# Side-chain substitutions in a minibinder directed at WcaF

The target is the putative acyl transferase WcaF from Pseudomonadota.

Target sequence: MGDDAVLYTLGDITIGAHAVISQKSYLCTGSHDYASQHFDINATPIVVGAKCWLATDVFVAPGVTIGDGTVVGARSSVFKSLPANVVCRGNPAVVTRERVEKVTP

Starting binder sequence: SEIRIIIIMRDGVTTFRIEAFGASSREIRYALRVMEELAYLVSELARASSPLRRRRIQRRMRRLMREAAAGGVISFELSEEFERFLNN

Structure prediction before any mutation:
């Protein structure tokens, strides 16, 4: 009996309530790169907090947590976890300001 | 080879997990793209208020899942809340 099969857990992706993920955004767990090189792949989950807004064409690296209410501008690349209630953009994404809260029904 | 896509929704929070056994890199990459598209559609459905738009998104999600499973490698495990979200 060959035991060449390897069980992979490819990292959880968790999307908080009312989060918006726009077109072409990519939430990368990174597992396929590790699978090509190593058997001991560690899952690195991604968490998108509640009420976040990820604009078009946002990249999120493995293991990143985006705090609740954070806005990530279009074509940004998020390599580090982001605090809650901020606006971020860029490659790499950096906090540019606090998010102005608007009451939504 | 075998890939399971596990989707758990609890109080509006959705978690996707992929478990792969004996799967090729190509199969895993495909499964990740399926999961990514489903995550986008979950976001769209959660925001949709029109019954027509909701049904269109739900049909697209079910079609994507059916097409993904057609090759016999990918299967889906869905929580009860996600099943209701997908069908109601």
């Amino acid at each position: 009996m060959g035991d060449d099969a390897v069980l992979y857990t490819l990292g959880d992706i968790t999307i908080g309530a009312h989060a918006v993920i726009s077109q072409k955004s990519y939430l990368c767990t990174g597992s396929h790169d590790y699978a090509s090189q190593h058997f001991d792949i560690n899952a690195t989950p991604i968490v998108v907090g509640a009420k976040c807004w990820l604009a078009t064409d946002v990249f999120v690296a493995p293991g990143v947590t985006i705090g609740d209410g954070t806005v990530v501008g279009a074509r940004s690349s998020v390599f580090k976890s982001l605090p809650a209630n901020v606006v971020c953009r860029g490659n790499p994404a950096v906090v540019t300001r606090e998010r102005v809260e608007k009451v939504t029904p | 080879s075998e890939i399971r896509i596990i989707i758990i929704m609890r109080d509006g929070v959705t978690t996707f997990r992929i478990e792969a056994f004996g799967a090729s890199s190509r199969e895993i990459r495909y499964a990740l793209r399926v999961m990514e598209e489903l995550a986008y559609l979950v976001s769209e459905l959660a925001r949709a208020s029109s019954p027509l738009r909701r049904r269109r998104i739900q049909r697209r999600m079910r079609r994507l899942m059916r097409e993904a499973a057609a090759g016999g490698v990918i299967s889906f495990e869905l929580s009860e809340e996600f099943e209701r979200f997908l069908n109601n």

Every structure and every effect on binding described here comes from computation rather than experiment.

1. The first candidate carries R17M, in the binder's second strand, where the arginine lies against target T9 and D12 and forms a salt bridge with D12. Predicted affinity is severely compromised, and the starting design remains the incumbent. The variant cannot be placed reliably on the target, so its contacts are unknown. Methionine offers the aspartate neither a charge nor a hydrogen-bond donor, which suggests that this site needs a polar partner.

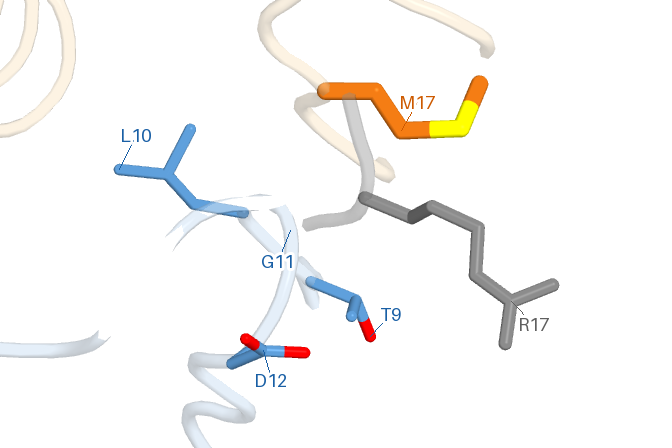
R17M with target T9, L10, G11 and D12, showing the old side chain in gray, the new one in orange and the target residues in blue. Each close-up shows one of several predicted models, with close polar atoms joined by dashes; the discussion ignores those that don't recur across predictions.

2. L32Q replaces a leucine in the binder's first helix that only grazes target T29. After this substitution, the binder shows a predicted gain in affinity over the incumbent, and L32Q is carried forward. The glutamine rests against target L10 and hydrogen-bonds to target Y34. Its longer side chain probably spans a gap that leucine, which branches nearer the backbone, cannot cross.

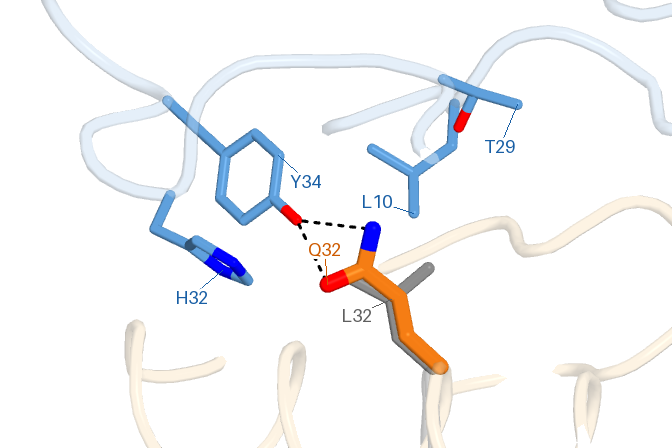
L32Q shown with target L10, T29, H32 and Y34.

3. In the second strand, T15E alters a threonine that contacts target D12 and hydrogen-bonds to target T14. Under this variant, the modelled interaction is strongly disfavoured, and the candidate is set aside. No dependable bound arrangement emerges. A plausible explanation is that glutamate brings a negative charge close to target D12 while removing both the threonine hydroxyl and a branched shape well suited to a strand.

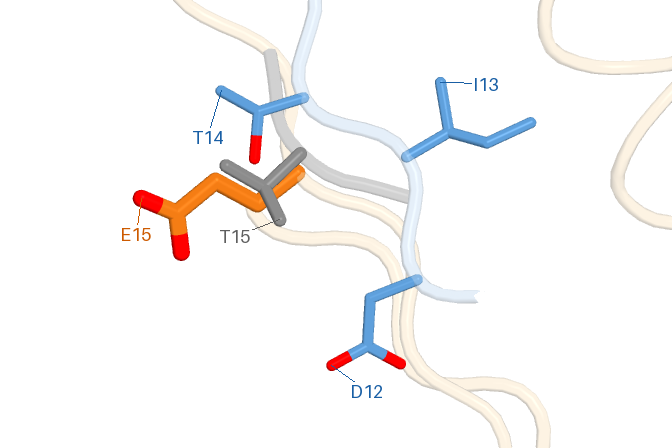
T15E beside target D12, I13 and T14.

4. Q32N shortens the binder glutamine that reaches target L10 and Y34. Computed affinity is compromised, so glutamine stays. Asparagine makes only marginal contact with target L10, and the hydrogen bond to Y34 is gone. Because the amide is retained and only a methylene group is removed, the loss is most simply attributed to insufficient reach.

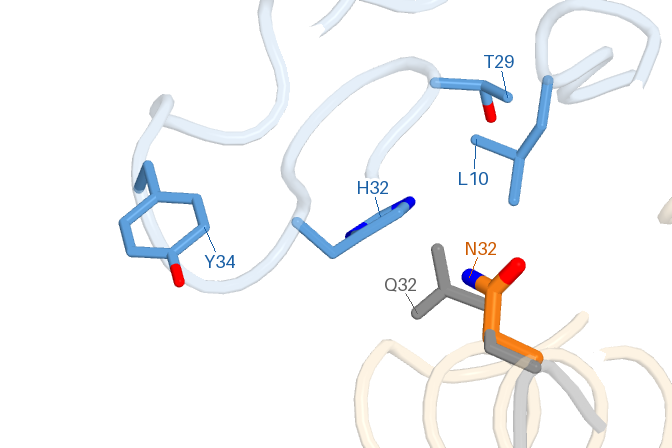
Q32N with target L10, T29, H32 and Y34.

5. A39I enlarges a first-helix alanine that lies just within reach of target I15 and I21. The binder is predicted to show a large gain in affinity, and this candidate becomes the incumbent. The isoleucine nestles against target I13, I21 and L27, although binder M35 loses its contact with target I13. The likely benefit is that a larger aliphatic side chain fills a hydrophobic space and buries surface that alanine leaves uncovered.

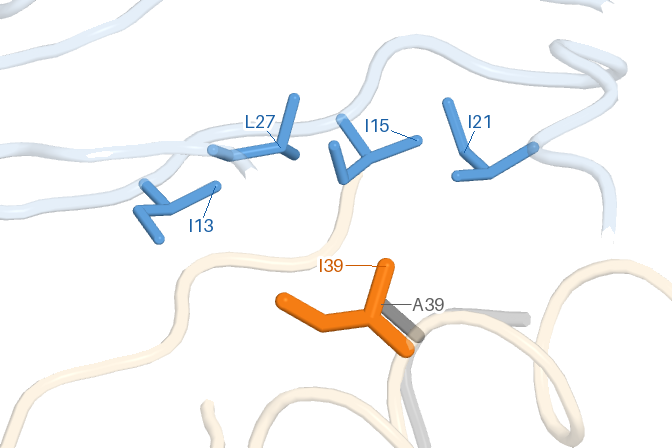
A39I among target I13, I15, I21 and L27.

6. Further along the same helix, R47K exchanges an arginine that leans on target V20. The computed interaction is essentially unaffected, and the incumbent keeps arginine. Lysine makes the same contact with the valine. Both residues have a long aliphatic stem, which presumably matters more to this nonpolar neighbour than the form of the charged tip.

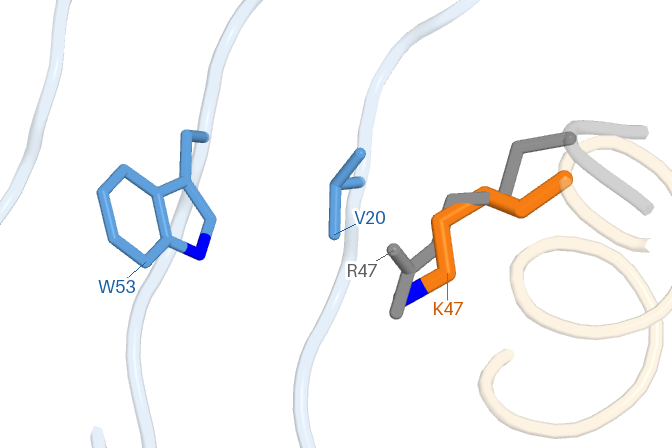
R47K with target V20 and W53.

7. V13Y places an aromatic residue in the second strand, where the binder's valine sits against target G16. Predicted affinity is compromised, and the substitution is dropped. Tyrosine keeps the G16 contact and adds target T14, but binder I39 no longer meets target L27. The bulky ring may shift the binder slightly, so that contact gained locally comes at the expense of the fit elsewhere.

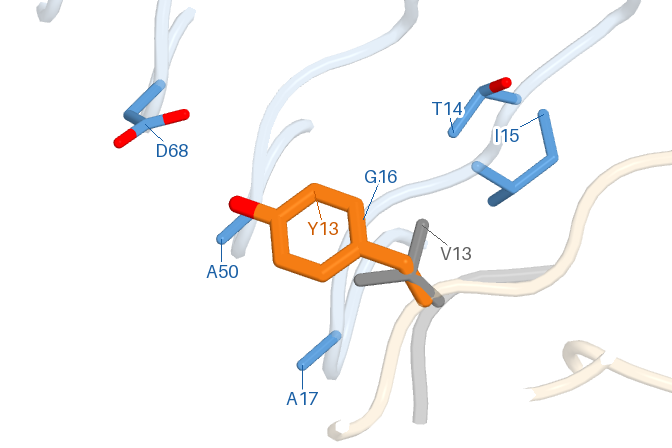
V13Y with target T14, I15, G16, A17, A50 and D68.

8. S43V changes a first-helix serine that touches target I21 and hydrogen-bonds to its backbone. After the substitution, the binder is expected to lose affinity relative to the incumbent, so serine is retained. Valine contacts target V20 and I21 but cannot supply the hydrogen bond. Binder F16 also parts from target I15, and binder I39 from target I21 and L27. The small hydroxyl-bearing residue appears both to anchor the helix and to let its neighbours approach closely.

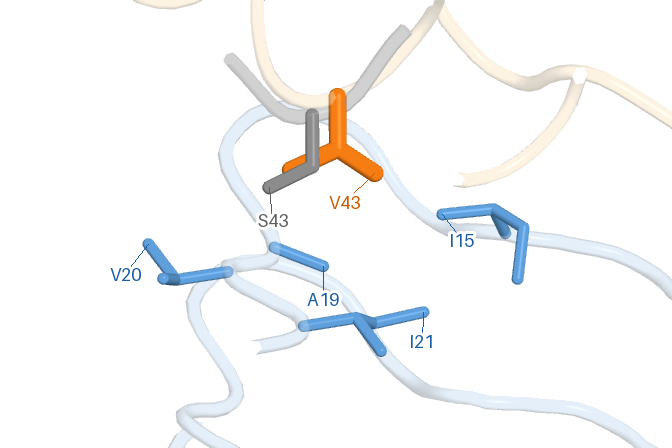
S43V alongside target I15, A19, V20 and I21.

9. Y40N replaces the first-helix tyrosine that lies across target S22 and Q23. Under this variant, interaction with the target is predicted to be disfavoured, and the incumbent stands. Asparagine only brushes target I21, S22, K24 and S25, and binder I39 loses contact with target L27. Although this stretch of the target is largely polar, a small amide seems unable to replace the broad surface of the ring.

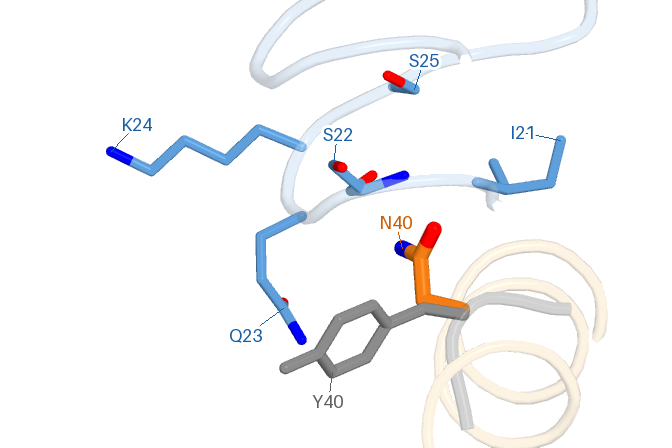
Y40N with target I21, S22, Q23, K24 and S25.

10. E36N substitutes a shorter, neutral residue for a first-helix glutamate that rests on target Y26. Modelled affinity is improved, and E36N joins L32Q/A39I in the incumbent. Asparagine contacts target Y26 and L27 and hydrogen-bonds to the L27 backbone, while binder I39 gives up its own contact with that leucine. The new bond is the probable source of the gain. An amide can donate as well as accept hydrogen bonds, and it is less costly to bury than a carboxylate.

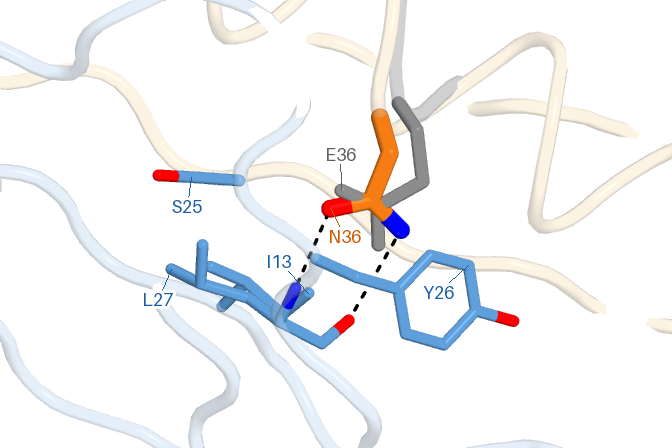
E36N with target I13, S25, Y26 and L27.

11. Q32E introduces a negative charge at the binder glutamine, which in the current incumbent contacts target L10 and hydrogen-bonds to the backbone of target G30. The binder shows approximate parity with the incumbent in predicted affinity, and the substitution is not adopted. Glutamate lies against target Y26 and hydrogen-bonds to target Y26, T29 and S31, as well as to the T29 backbone. These bonds may do no more than repay the cost of stripping water from the charge and leaving target L10.

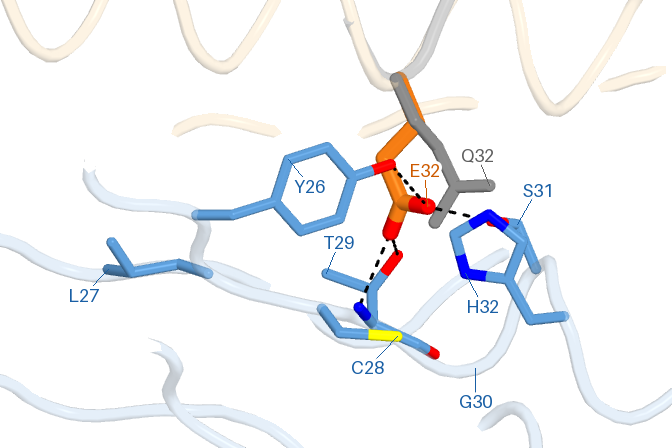
Q32E with target Y26, L27, C28, T29, G30, S31 and H32.

12. I28T puts a smaller, more polar residue near the start of the first helix, where isoleucine contacts target Y8 and L10. The modelled interaction is largely unaffected, and isoleucine remains. Threonine scarcely reaches target L10, while binder E19 loses its packing against target T9 and binder N36 its packing against target L27. The contacts do not explain why these losses are tolerated.

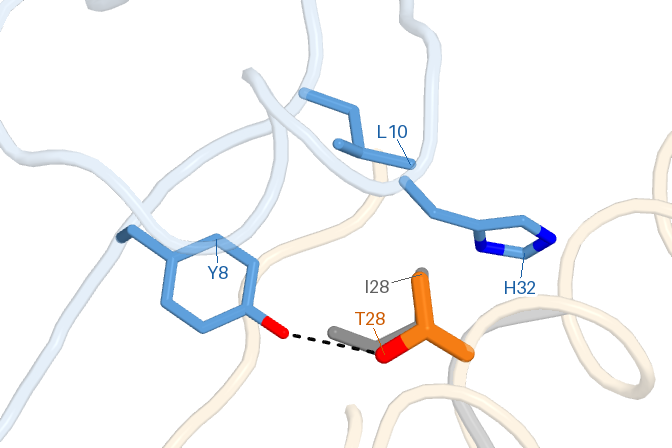
I28T near target Y8, L10 and H32.

13. Q32M exchanges the binder glutamine, with its contact to target L10 and its bond to the target G30 backbone, for a nonpolar residue of similar length. Computed affinity is effectively unaltered, and the incumbent is kept. Methionine lies against target L10, Y26, C28 and H32. Broader packing apparently compensates for the missing hydrogen bond, in keeping with a position where reach matters more than polarity.

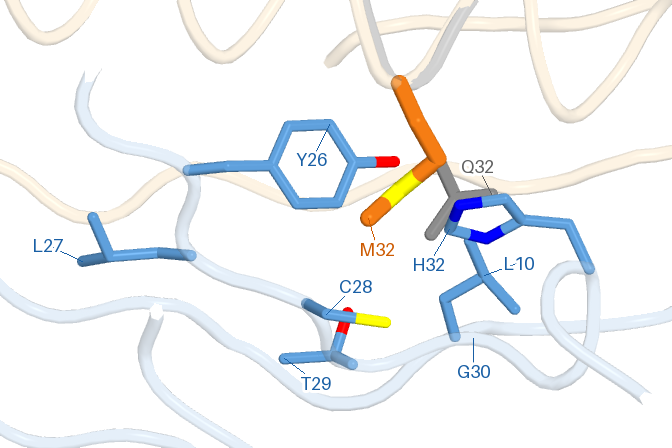
Q32M with target L10, Y26, L27, C28, T29, G30 and H32.

14. I18E alters a second-strand isoleucine that touches target L10 and shares a main-chain hydrogen bond with it. After I18E, the binder is expected roughly to match the incumbent in affinity, and the substitution is not carried forward. Glutamate preserves both interactions. Elsewhere, binder Q32 gains a hydrogen bond to target Y26, while binder F16 and E19 lose contact with target I15 and T9, respectively. The position probably contributes chiefly through its backbone, with the glutamate stem providing adequate packing.

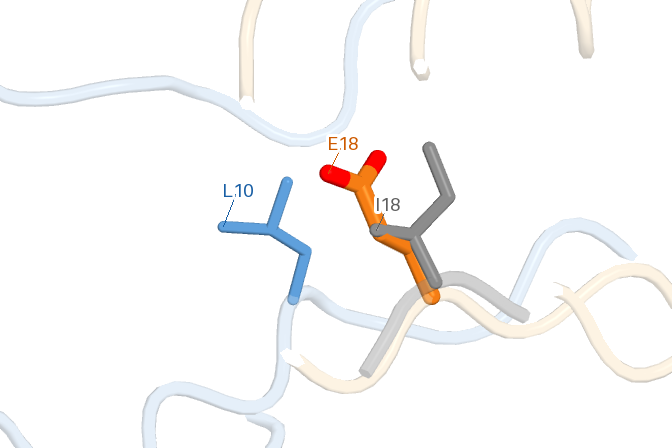
I18E beside target L10.

15. E80P introduces proline into the binder's third helix, at a glutamate with no persistent contact with the target. Under this variant, the predicted interaction is about the same, and glutamate is kept. Proline likewise makes no lasting contact, although binder E19 loses touch with target T9. Proline can disturb a helix, but any disturbance here is presumably too remote from the interface to matter.

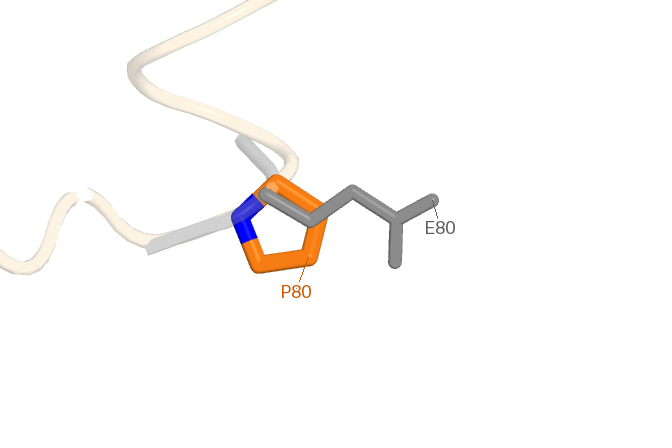
E80P, with no target residue near enough to be drawn.

16. R17H replaces the second-strand arginine that contacts target T9 and forms the salt bridge with target D12. Predicted affinity is essentially unaltered, and arginine stays. Histidine still lies against both residues, and it hydrogen-bonds to target D12 and to the backbone of target L10. Set beside R17M, this result suggests that a polar interaction with the aspartate is important but need not be a salt bridge.

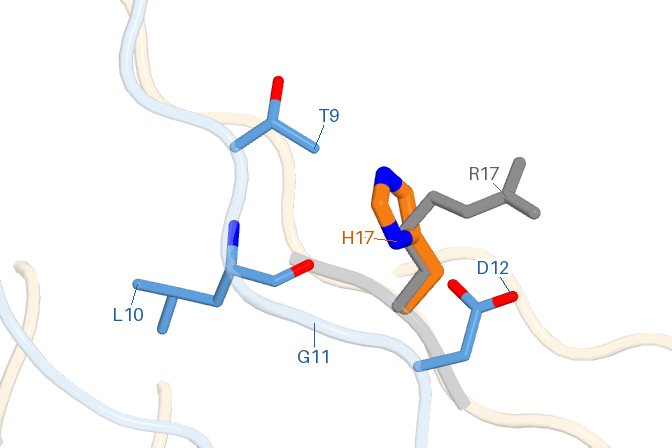
R17H with target T9, L10, G11 and D12.

The best design of the series carries L32Q/E36N/A39I. Its predicted binding is far better than that of the starting design, and its interface is modelled with confidence.

Final binder sequence: SEIRIIIIMRDGVTTFRIEAFGASSREIRYAQRVMNELIYLVSELARASSPLRRRRIQRRMRRLMREAAAGGVISFELSEEFERFLNN

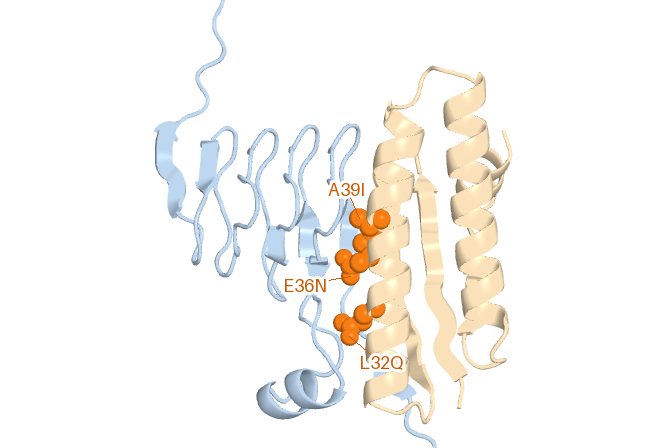
The whole final complex, with the target in pale blue, the binder in pale orange and the side chains introduced by L32Q/E36N/A39I as orange spheres.

The predictions favour a binder that pairs a strand with the target's backbone and lays a helix over the adjoining surface. Binder T14, F16, I18 and A20, followed by the loop residue G22, form main-chain hydrogen bonds with target I15, I13, L10, Y8 and V6, respectively. Of the strand positions tested, the most sensitive are those beside target D12. Binder position 15 favours threonine over glutamate, and position 17 favours a residue able to bond with the aspartate, such as arginine or histidine.

On the binder's first helix, the largest predicted gain comes from isoleucine at position 39, which in the final design sits among target I13, I15 and I21. Around it, the predictions favour asparagine at 36 and serine at 43, both short polar residues that bond to the target backbone, together with a broad aromatic ring at 40. Position 32 calls for a long, flexible side chain, with glutamine, glutamate and methionine serving about equally. Binder positions 18, 28, 47 and 80 each tolerate the one alternative tried.

The substitutions most damaging to predicted binding are an acid at binder position 15 and a nonpolar residue at 17. The predictions also argue against tyrosine at 13, leucine or asparagine at 32, glutamate at 36, alanine at 39, a small amide at 40 and valine in place of the hydroxyl-bearing serine at 43.